Client: My starting design is an 85-residue minibinder against a bacterial glycosyltransferase subfamily 4-like N-terminal domain-containing protein.

Target: MKILIDARLYGLENAGLGRYVMNLVRQLQKLDSENKYTVLLRKKYFNSLKFSKNWQKILADYSHYSLAEQTNLPRIIANQSPDLVHFPHFNVPLAFRGKYVVTIHDILMHKQKGKEATTLSLPKYLIKRAGYKMVFTKAVRGATKIIVPSHFVKKEIVDSYRLDPNKVTVIYEGVGL

Starting design: SSFDNWDEDSIRALLEALDALQDALDEIREQLREARADGDEERYRKYADYAEKVMQILEIIERNGVPERVRRVVRRLAAEAEGLL

This is the structural model for those sequences.
């Protein structure tokens, strides 16, 4: 199979999400020599990272949650003709129409009901919340499989979206990877 | 596409997002009126930019093949946002 991973969050500067992506690509290189992998990377890591023979890297230097991401990423992915895409967090482009797996790390944004900071204007907060809800809904509804880090997250997403529990697989982060 | 067969819970989530965009447009309209009355060019430009962002989001939603009752709301909000500019 040809598998594409959106690894743009690679790096410790992206905290837990960055560590998840770093561990994912490292472990897959050790465990899977049969599939062909393509990773999307930001500029910071593109030239310095080296991968196994069955891996290739593509520069996709777009900020997460940008309009440029929404318009360009689906085209870049389509040009690679992958059999499967892995989005390592809920940021799935709304226009993406291929087969994918998504990792949902938490649903904290669903539970926030107030303003995020005192400096945000009300329209900016409302626009951001609407965007989050739309992208998250696409990510969950369009996925072939959903990976979550705990049974707590599994229960919340299955209940919130009335999903088939078999669509959602628990894989503990930092354990067994 | 993965949005072609929307279940009722997904439709409700999308309509709630559109309600938030409606609230944003209501605030933008008021701010544009006040900025114009006060001659506050910086404030006017700021809130006009928010209206443009709302229009861009609505365009993306419409291109993803939403159900008719959602599309009707999208088109109404887009026309409203355009009318503010």
């Amino acid at each position: 199979m040809k598998i594409l991973i959106d690894a743009r969050l690679y790096g410790l500067e992206n905290a837990g999400l960055g560590r998840y992506v770093m561990n994912l690509v490292r472990q897959l290189q050790k465990l899977d020599s049969e599939n062909k992998y393509t990773v999307l990377l930001r500029k910071k890591y593109f030239n310095s990272l080296k991968f196994s023979k069955n891996w290739q890297k593509i520069l996709a230097d777009y900020s997460h949650y940008s309009l440029a991401e929404q318009t360009n990423l689906p085209r870049i992915i389509a040009n690679q003709s992958p059999d499967l895409v892995h989005f390592p967090h809920f940021n799935v482009p709304l226009a993406f129409r291929g087969k994918y797996v998504v990792t949902i790390h938490d649903i904290l944004m669903h539970k926030q009901k107030g303003k995020e900071a005192t400096t945000l204007s009300l329209p900016k907060y409302l626009i951001k919340r609407a965007g989050y809800k739309m992208v998250f809904t696409k990510a969950v509804r369009g996925a072939t499989k959903i990976i979550v880090p705990s049974h707590f997250v599994k229960k919340e997403i299955v209940d919130s979206y009335r999903l088939d529990p078999n669509k959602v697989t628990v894989i503990y982060e930092g354990v067994g990877l | 596409s993965s949005f072609d067969n929307w279940d009722e819970d997904s439709i409700r989530a999308l309509l709630e997002a559109l309600d938030a965009l409606q609230d944003a447009l209501d605030e933008i309209r008021e701010q544009l009126r006040e900025a114009r009355a006060d001659g506050d060019e910086e404030r006017y430009r700021k809130y006009a930019d928010y209206a443009e962002k709302v229009m861009q989001i609505l365009e993306i939603i419409e291109r993803n093949g939403v159900p008719e009752r959602v599309r009707r709301v999208v088109r109404r909000l887009a026309a409203e946002a355009e009318g503010l500019l």

How does it sit?

Consultant: All structures and binding effects here are model predictions, so experiments might show otherwise. The binder's first helix lays Leu14, Ala17, Leu21 and Ala24 along a target helix, from Pro123 to Met134. Its second helix touches that same stretch and reaches target Leu67, Gln70 and Ala95. Around this largely nonpolar core, binder Asp7, Asp9 and Glu16 form salt bridges with target Arg141, Arg162 and Lys133, respectively.

Client: Each step builds on the best design so far, the template. The first is E16K/E27W. Binder Glu16 pairs with target Lys133, and Glu27 rests against target Leu122 and Pro123. Is this variant worth pursuing for binding?

Consultant: No, it is predicted to bind worse. No reliable pose emerges, so the new contacts are unknown. Lysine facing lysine could turn attraction into repulsion, but the bulky tryptophan may share the blame.

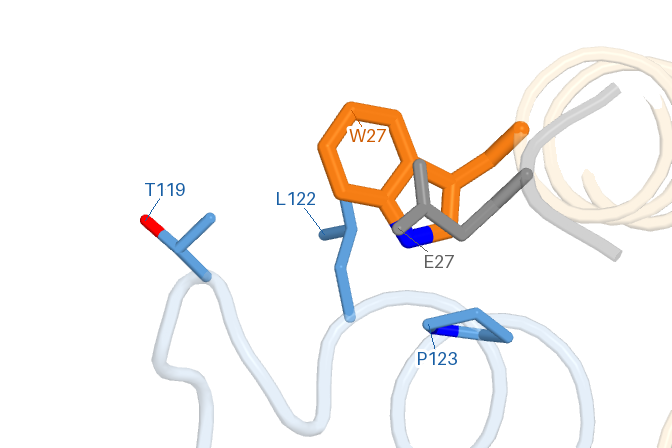
E27W beside target Thr119, Leu122 and Pro123, with the old side chain gray, the new one orange and target residues blue. The close-ups each come from a single predicted structure, whose polar contacts are dashed; the text follows the consensus of the predictions, so the two can differ.

Client: In F3Q/Y50E, binder Phe3 starts out against target Leu94, while Tyr50 lies on target Pro123 and Lys124 and hydrogen-bonds to Ser121. Is it an upgrade?

Consultant: No, a predicted downgrade, and the binder cannot be placed with confidence. Both swaps trade an aromatic ring for a polar group, which probably costs packing, though their effects can't be separated.

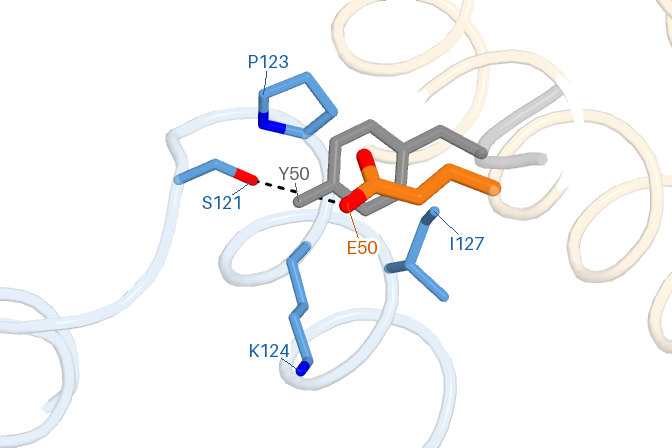
Y50E with target Ser121, Pro123, Lys124 and Ile127.

Client: Binder Leu14, in the first helix, touches target Met134. Can L14F be regarded as beneficial for engaging the target?

Consultant: Yes, the computed benefit is large, and this becomes the template. Phe14 keeps target Met134 and also reaches Thr137, so the larger ring likely fills space that leucine leaves open. Elsewhere, the backbone of binder Asn64 gains a hydrogen bond to target Arg97.

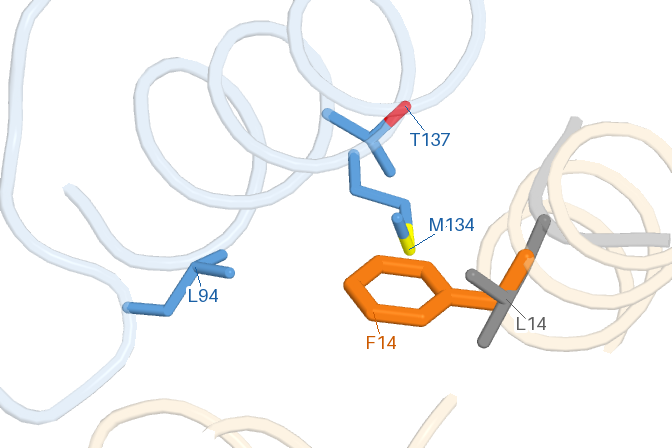
L14F among target Leu94, Met134 and Thr137.

Client: In the second helix, binder Ile61 also meets target Met134, while Arg63 has no lasting contact. Does I61M/R63D weaken the interaction?

Consultant: No, the modelled interaction is essentially unaffected, so the template stays. Met61 still covers target Met134, and Asp63 only grazes target Arg97. One nonpolar side chain seems to substitute for another, and the new acid forms no salt bridge.

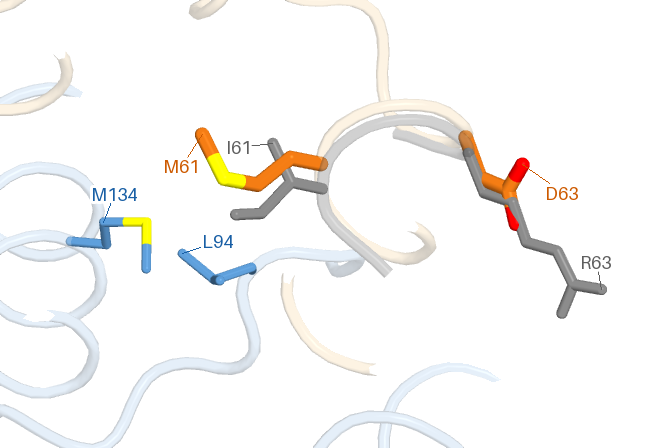
I61M/R63D shown with target Leu94 and Met134.

Client: E16A/Y47W changes binder Glu16, the partner of target Lys133, and Tyr47, which leans on target Pro123. What's the verdict: tighter, looser or the same?

Consultant: Much looser, by prediction, with no trustworthy pose. Alanine cannot make the salt bridge, and tryptophan may crowd the proline. Both variants lacking Glu16 fare worse, which suggests it matters, but each carries a second swap.

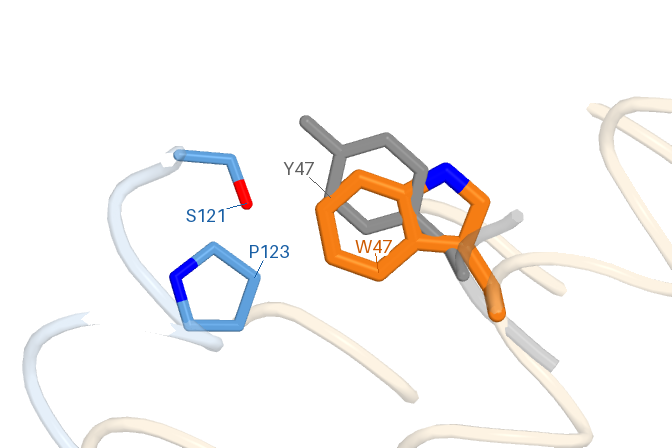
Y47W near target Ser121 and Pro123.

Client: Binder Lys46, in the second helix, just brushes target Ser121. Does K46Y improve binding?

Consultant: No, it makes predicted binding far worse. Tyr46 only skims target Leu120 and Ser121. Meanwhile binder Asp7 loses its packing against target Arg141, Ala24 against target Pro123, and Tyr50 its hydrogen bond to target Ser121. The ring may shift how the binder sits, but these changes don't clearly explain so large a drop.

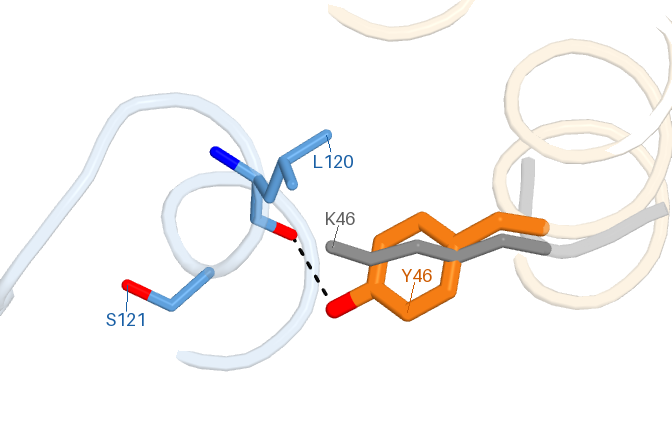
K46Y beside target Leu120 and Ser121.

Client: E27G removes the binder side chain lying against target Leu122 and Pro123. Is that variant worth pursuing?

Consultant: Not for binding, which is predicted to be unchanged. Gly27 hardly reaches target Pro123. Binder Tyr50 loses its contacts with target Ser121 and Pro123, and Asp7 its packing on target Arg141. Those contacts appear dispensable, so losing them is unlikely to account for K46Y by itself.

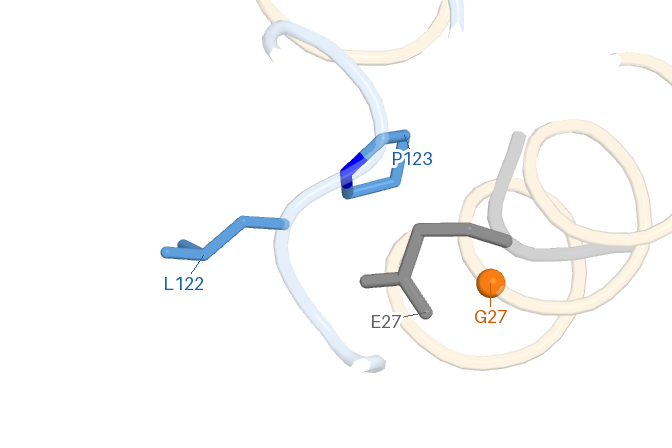
E27G next to target Leu122 and Pro123.

Client: In the first helix, binder Leu21 sits on target Ile127 and Ala130, and Ile28 on target Pro123. Is L21S/I28L an upgrade?

Consultant: No, a steep downgrade in the predictions, leaving the pose uncertain. Small, polar serine probably uncovers the middle of the hydrophobic patch. I28L is chemically milder, but its share is unknown.

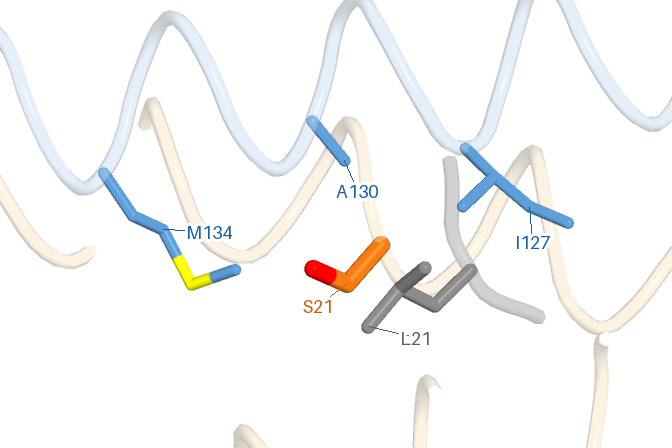
L21S with target Ile127, Ala130 and Met134.

Client: Binder Ala17 nestles against target Ala130 and Met134. Can A17K be considered beneficial?

Consultant: No, it is expected to be highly detrimental, and no dependable pose remains. The helices likely approach too closely here to admit a long, charged side chain, and nearby target Lys133 may add repulsion.

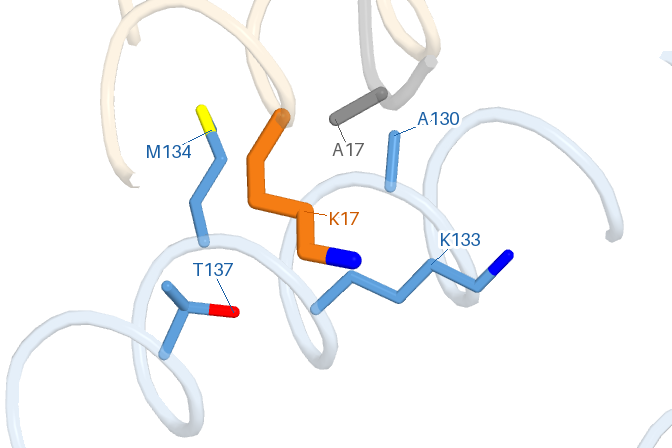
A17K among target Ala130, Lys133, Met134 and Thr137.

Client: Binder Ser10, early in the first helix, makes glancing contact with target Thr137 and Arg141. Does S10Q weaken the interaction?

Consultant: No, computed binding is about the same. The longer Gln10 settles against both residues, but the cost of taking its amide out of water may cancel any gain. The template still carries only L14F.

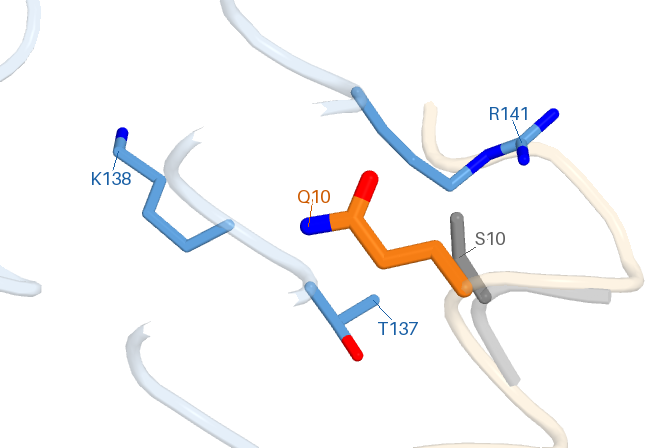
S10Q near target Thr137, Lys138 and Arg141.

Client: Further along that helix, binder Ala20 scarcely reaches target Leu126 and Ala130, and Asp23 grazes target Leu126. Your verdict on A20L/D23E: tighter, looser or the same?

Consultant: Tighter, as modelled, and both swaps join the template. Leu20 packs against target Arg129 and Ala130, and Glu23 against target Leu126. Longer side chains plausibly close gaps along the target helix, though neither swap can take the credit alone.

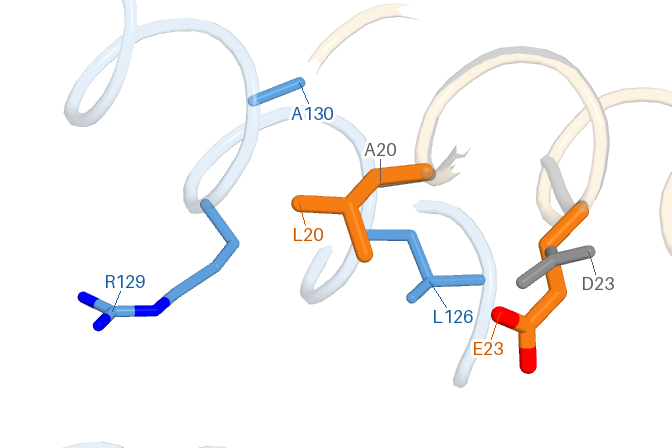
A20L/D23E alongside target Leu126, Arg129 and Ala130.

Client: Binder Tyr50 hydrogen-bonds to target Ser121 and covers Pro123 and Lys124. Ala81, in the binder's third helix, has no regular target partner. Does Y50L/A81V improve binding?

Consultant: No, it's predicted to be roughly neutral and isn't kept. Leu50 retains target Pro123 and Lys124 and adds Ile127, while Val81 stays off the interface. Together with the poorer variant containing Y50E, this suggests that nonpolar packing matters more here than the hydrogen bond.

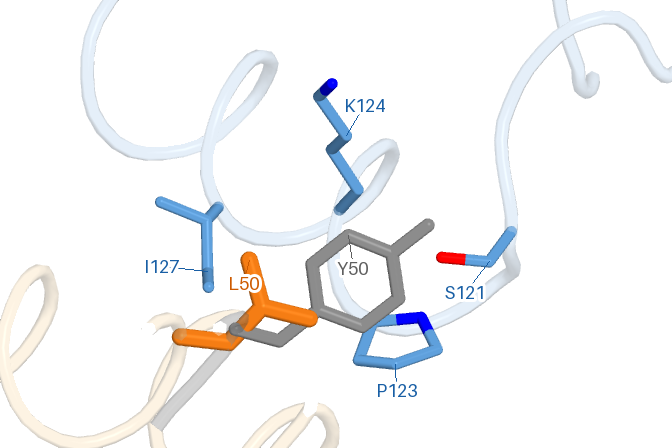
Y50L amid target Ser121, Pro123, Lys124 and Ile127.

Client: Binder Asn64, in the second helix, touches target loop residues Leu94 and Ala95. It hydrogen-bonds to the Ala95 backbone, and its own backbone bonds to target Arg97. Is N64A worth pursuing?

Consultant: Yes, it is predicted to bind better and becomes the template. Ala64 keeps the packing and the bond to target Arg97, giving up only the bond to Ala95. Alanine favors helices and is easier to bury than an amide, which may outweigh that loss.

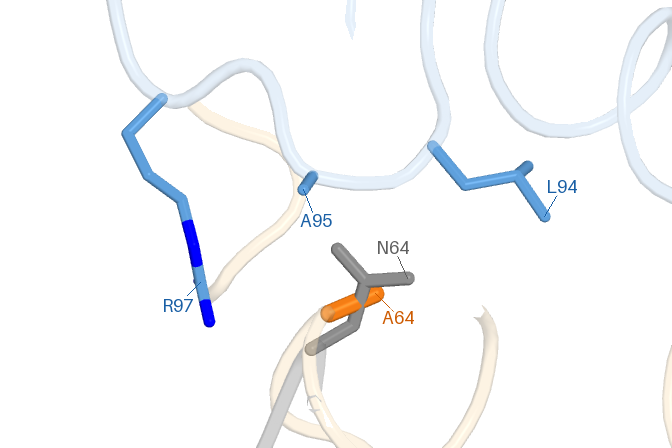
N64A beside target Leu94, Ala95 and Arg97.

Client: Binder Glu23 now rests on target Leu126. Is E23H an upgrade?

Consultant: No, more of a sidegrade in predicted binding, so Glu23 stays. His23 makes only faint contact with target Leu126. That tolerance hints that Leu20 contributes more to the earlier paired gain, without proving it.

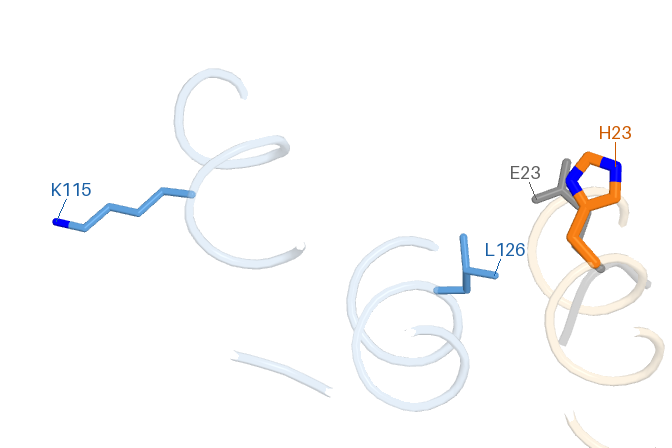
E23H with target Lys115 and Leu126.

Client: Binder Asp4, in the opening loop, forms a salt bridge with target Arg97. Can D4A be regarded as beneficial?

Consultant: No, it is computed to be inconsequential, and the template holds. Ala4 has no persistent target contact. A salt bridge from a flexible loop may be worth little, since water competes for both charges.

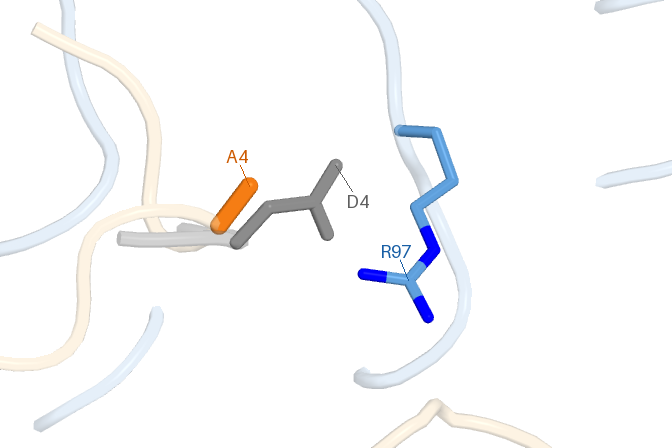
D4A shown with target Arg97.

Client: Which design comes out best overall?

Consultant: The one carrying L14F/A20L/D23E/N64A. Its predicted binding is far better than the start's, and its interface is modelled with confidence.

Its sequence: SSFDNWDEDSIRAFLEALDLLQEALDEIREQLREARADGDEERYRKYADYAEKVMQILEIIERAGVPERVRRVVRRLAAEAEGLL

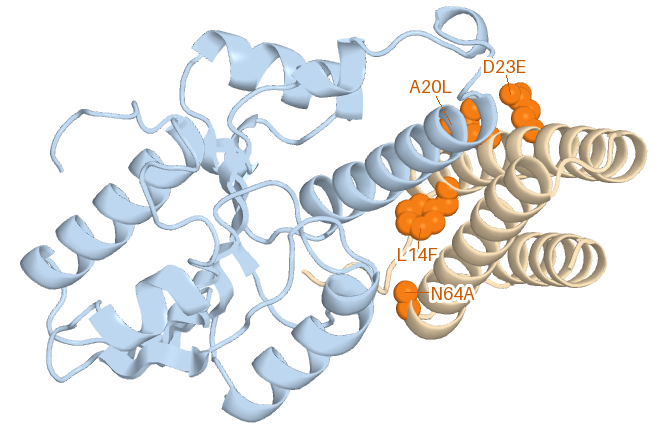
The whole final complex, with the target pale blue, the binder pale orange and the L14F/A20L/D23E/N64A side chains as orange spheres.

Client: So what does this target want from a binder?

Consultant: The predictions favor a closely fitted nonpolar face along the target helix from Pro123 to Thr137. On the binder, that means an aromatic ring at 14, a small residue at 17 and, judging from paired swaps, leucines at 20 and 21. Binder positions 50 and 61 accept alternative hydrophobic side chains, and alanine at 64 suits the target's Leu94 and Ala95 better than asparagine. An acid at 16, facing target Lys133, looks worth keeping, whereas binder positions 4, 10, 23 and 27 each tolerate a single swap.

They disfavor lysine at binder position 17, tyrosine at 46 and, less certainly, polar replacements at 21 and 50. Above all, they favor filling gaps beside the hydrophobic core while keeping side chains small where the helices come close.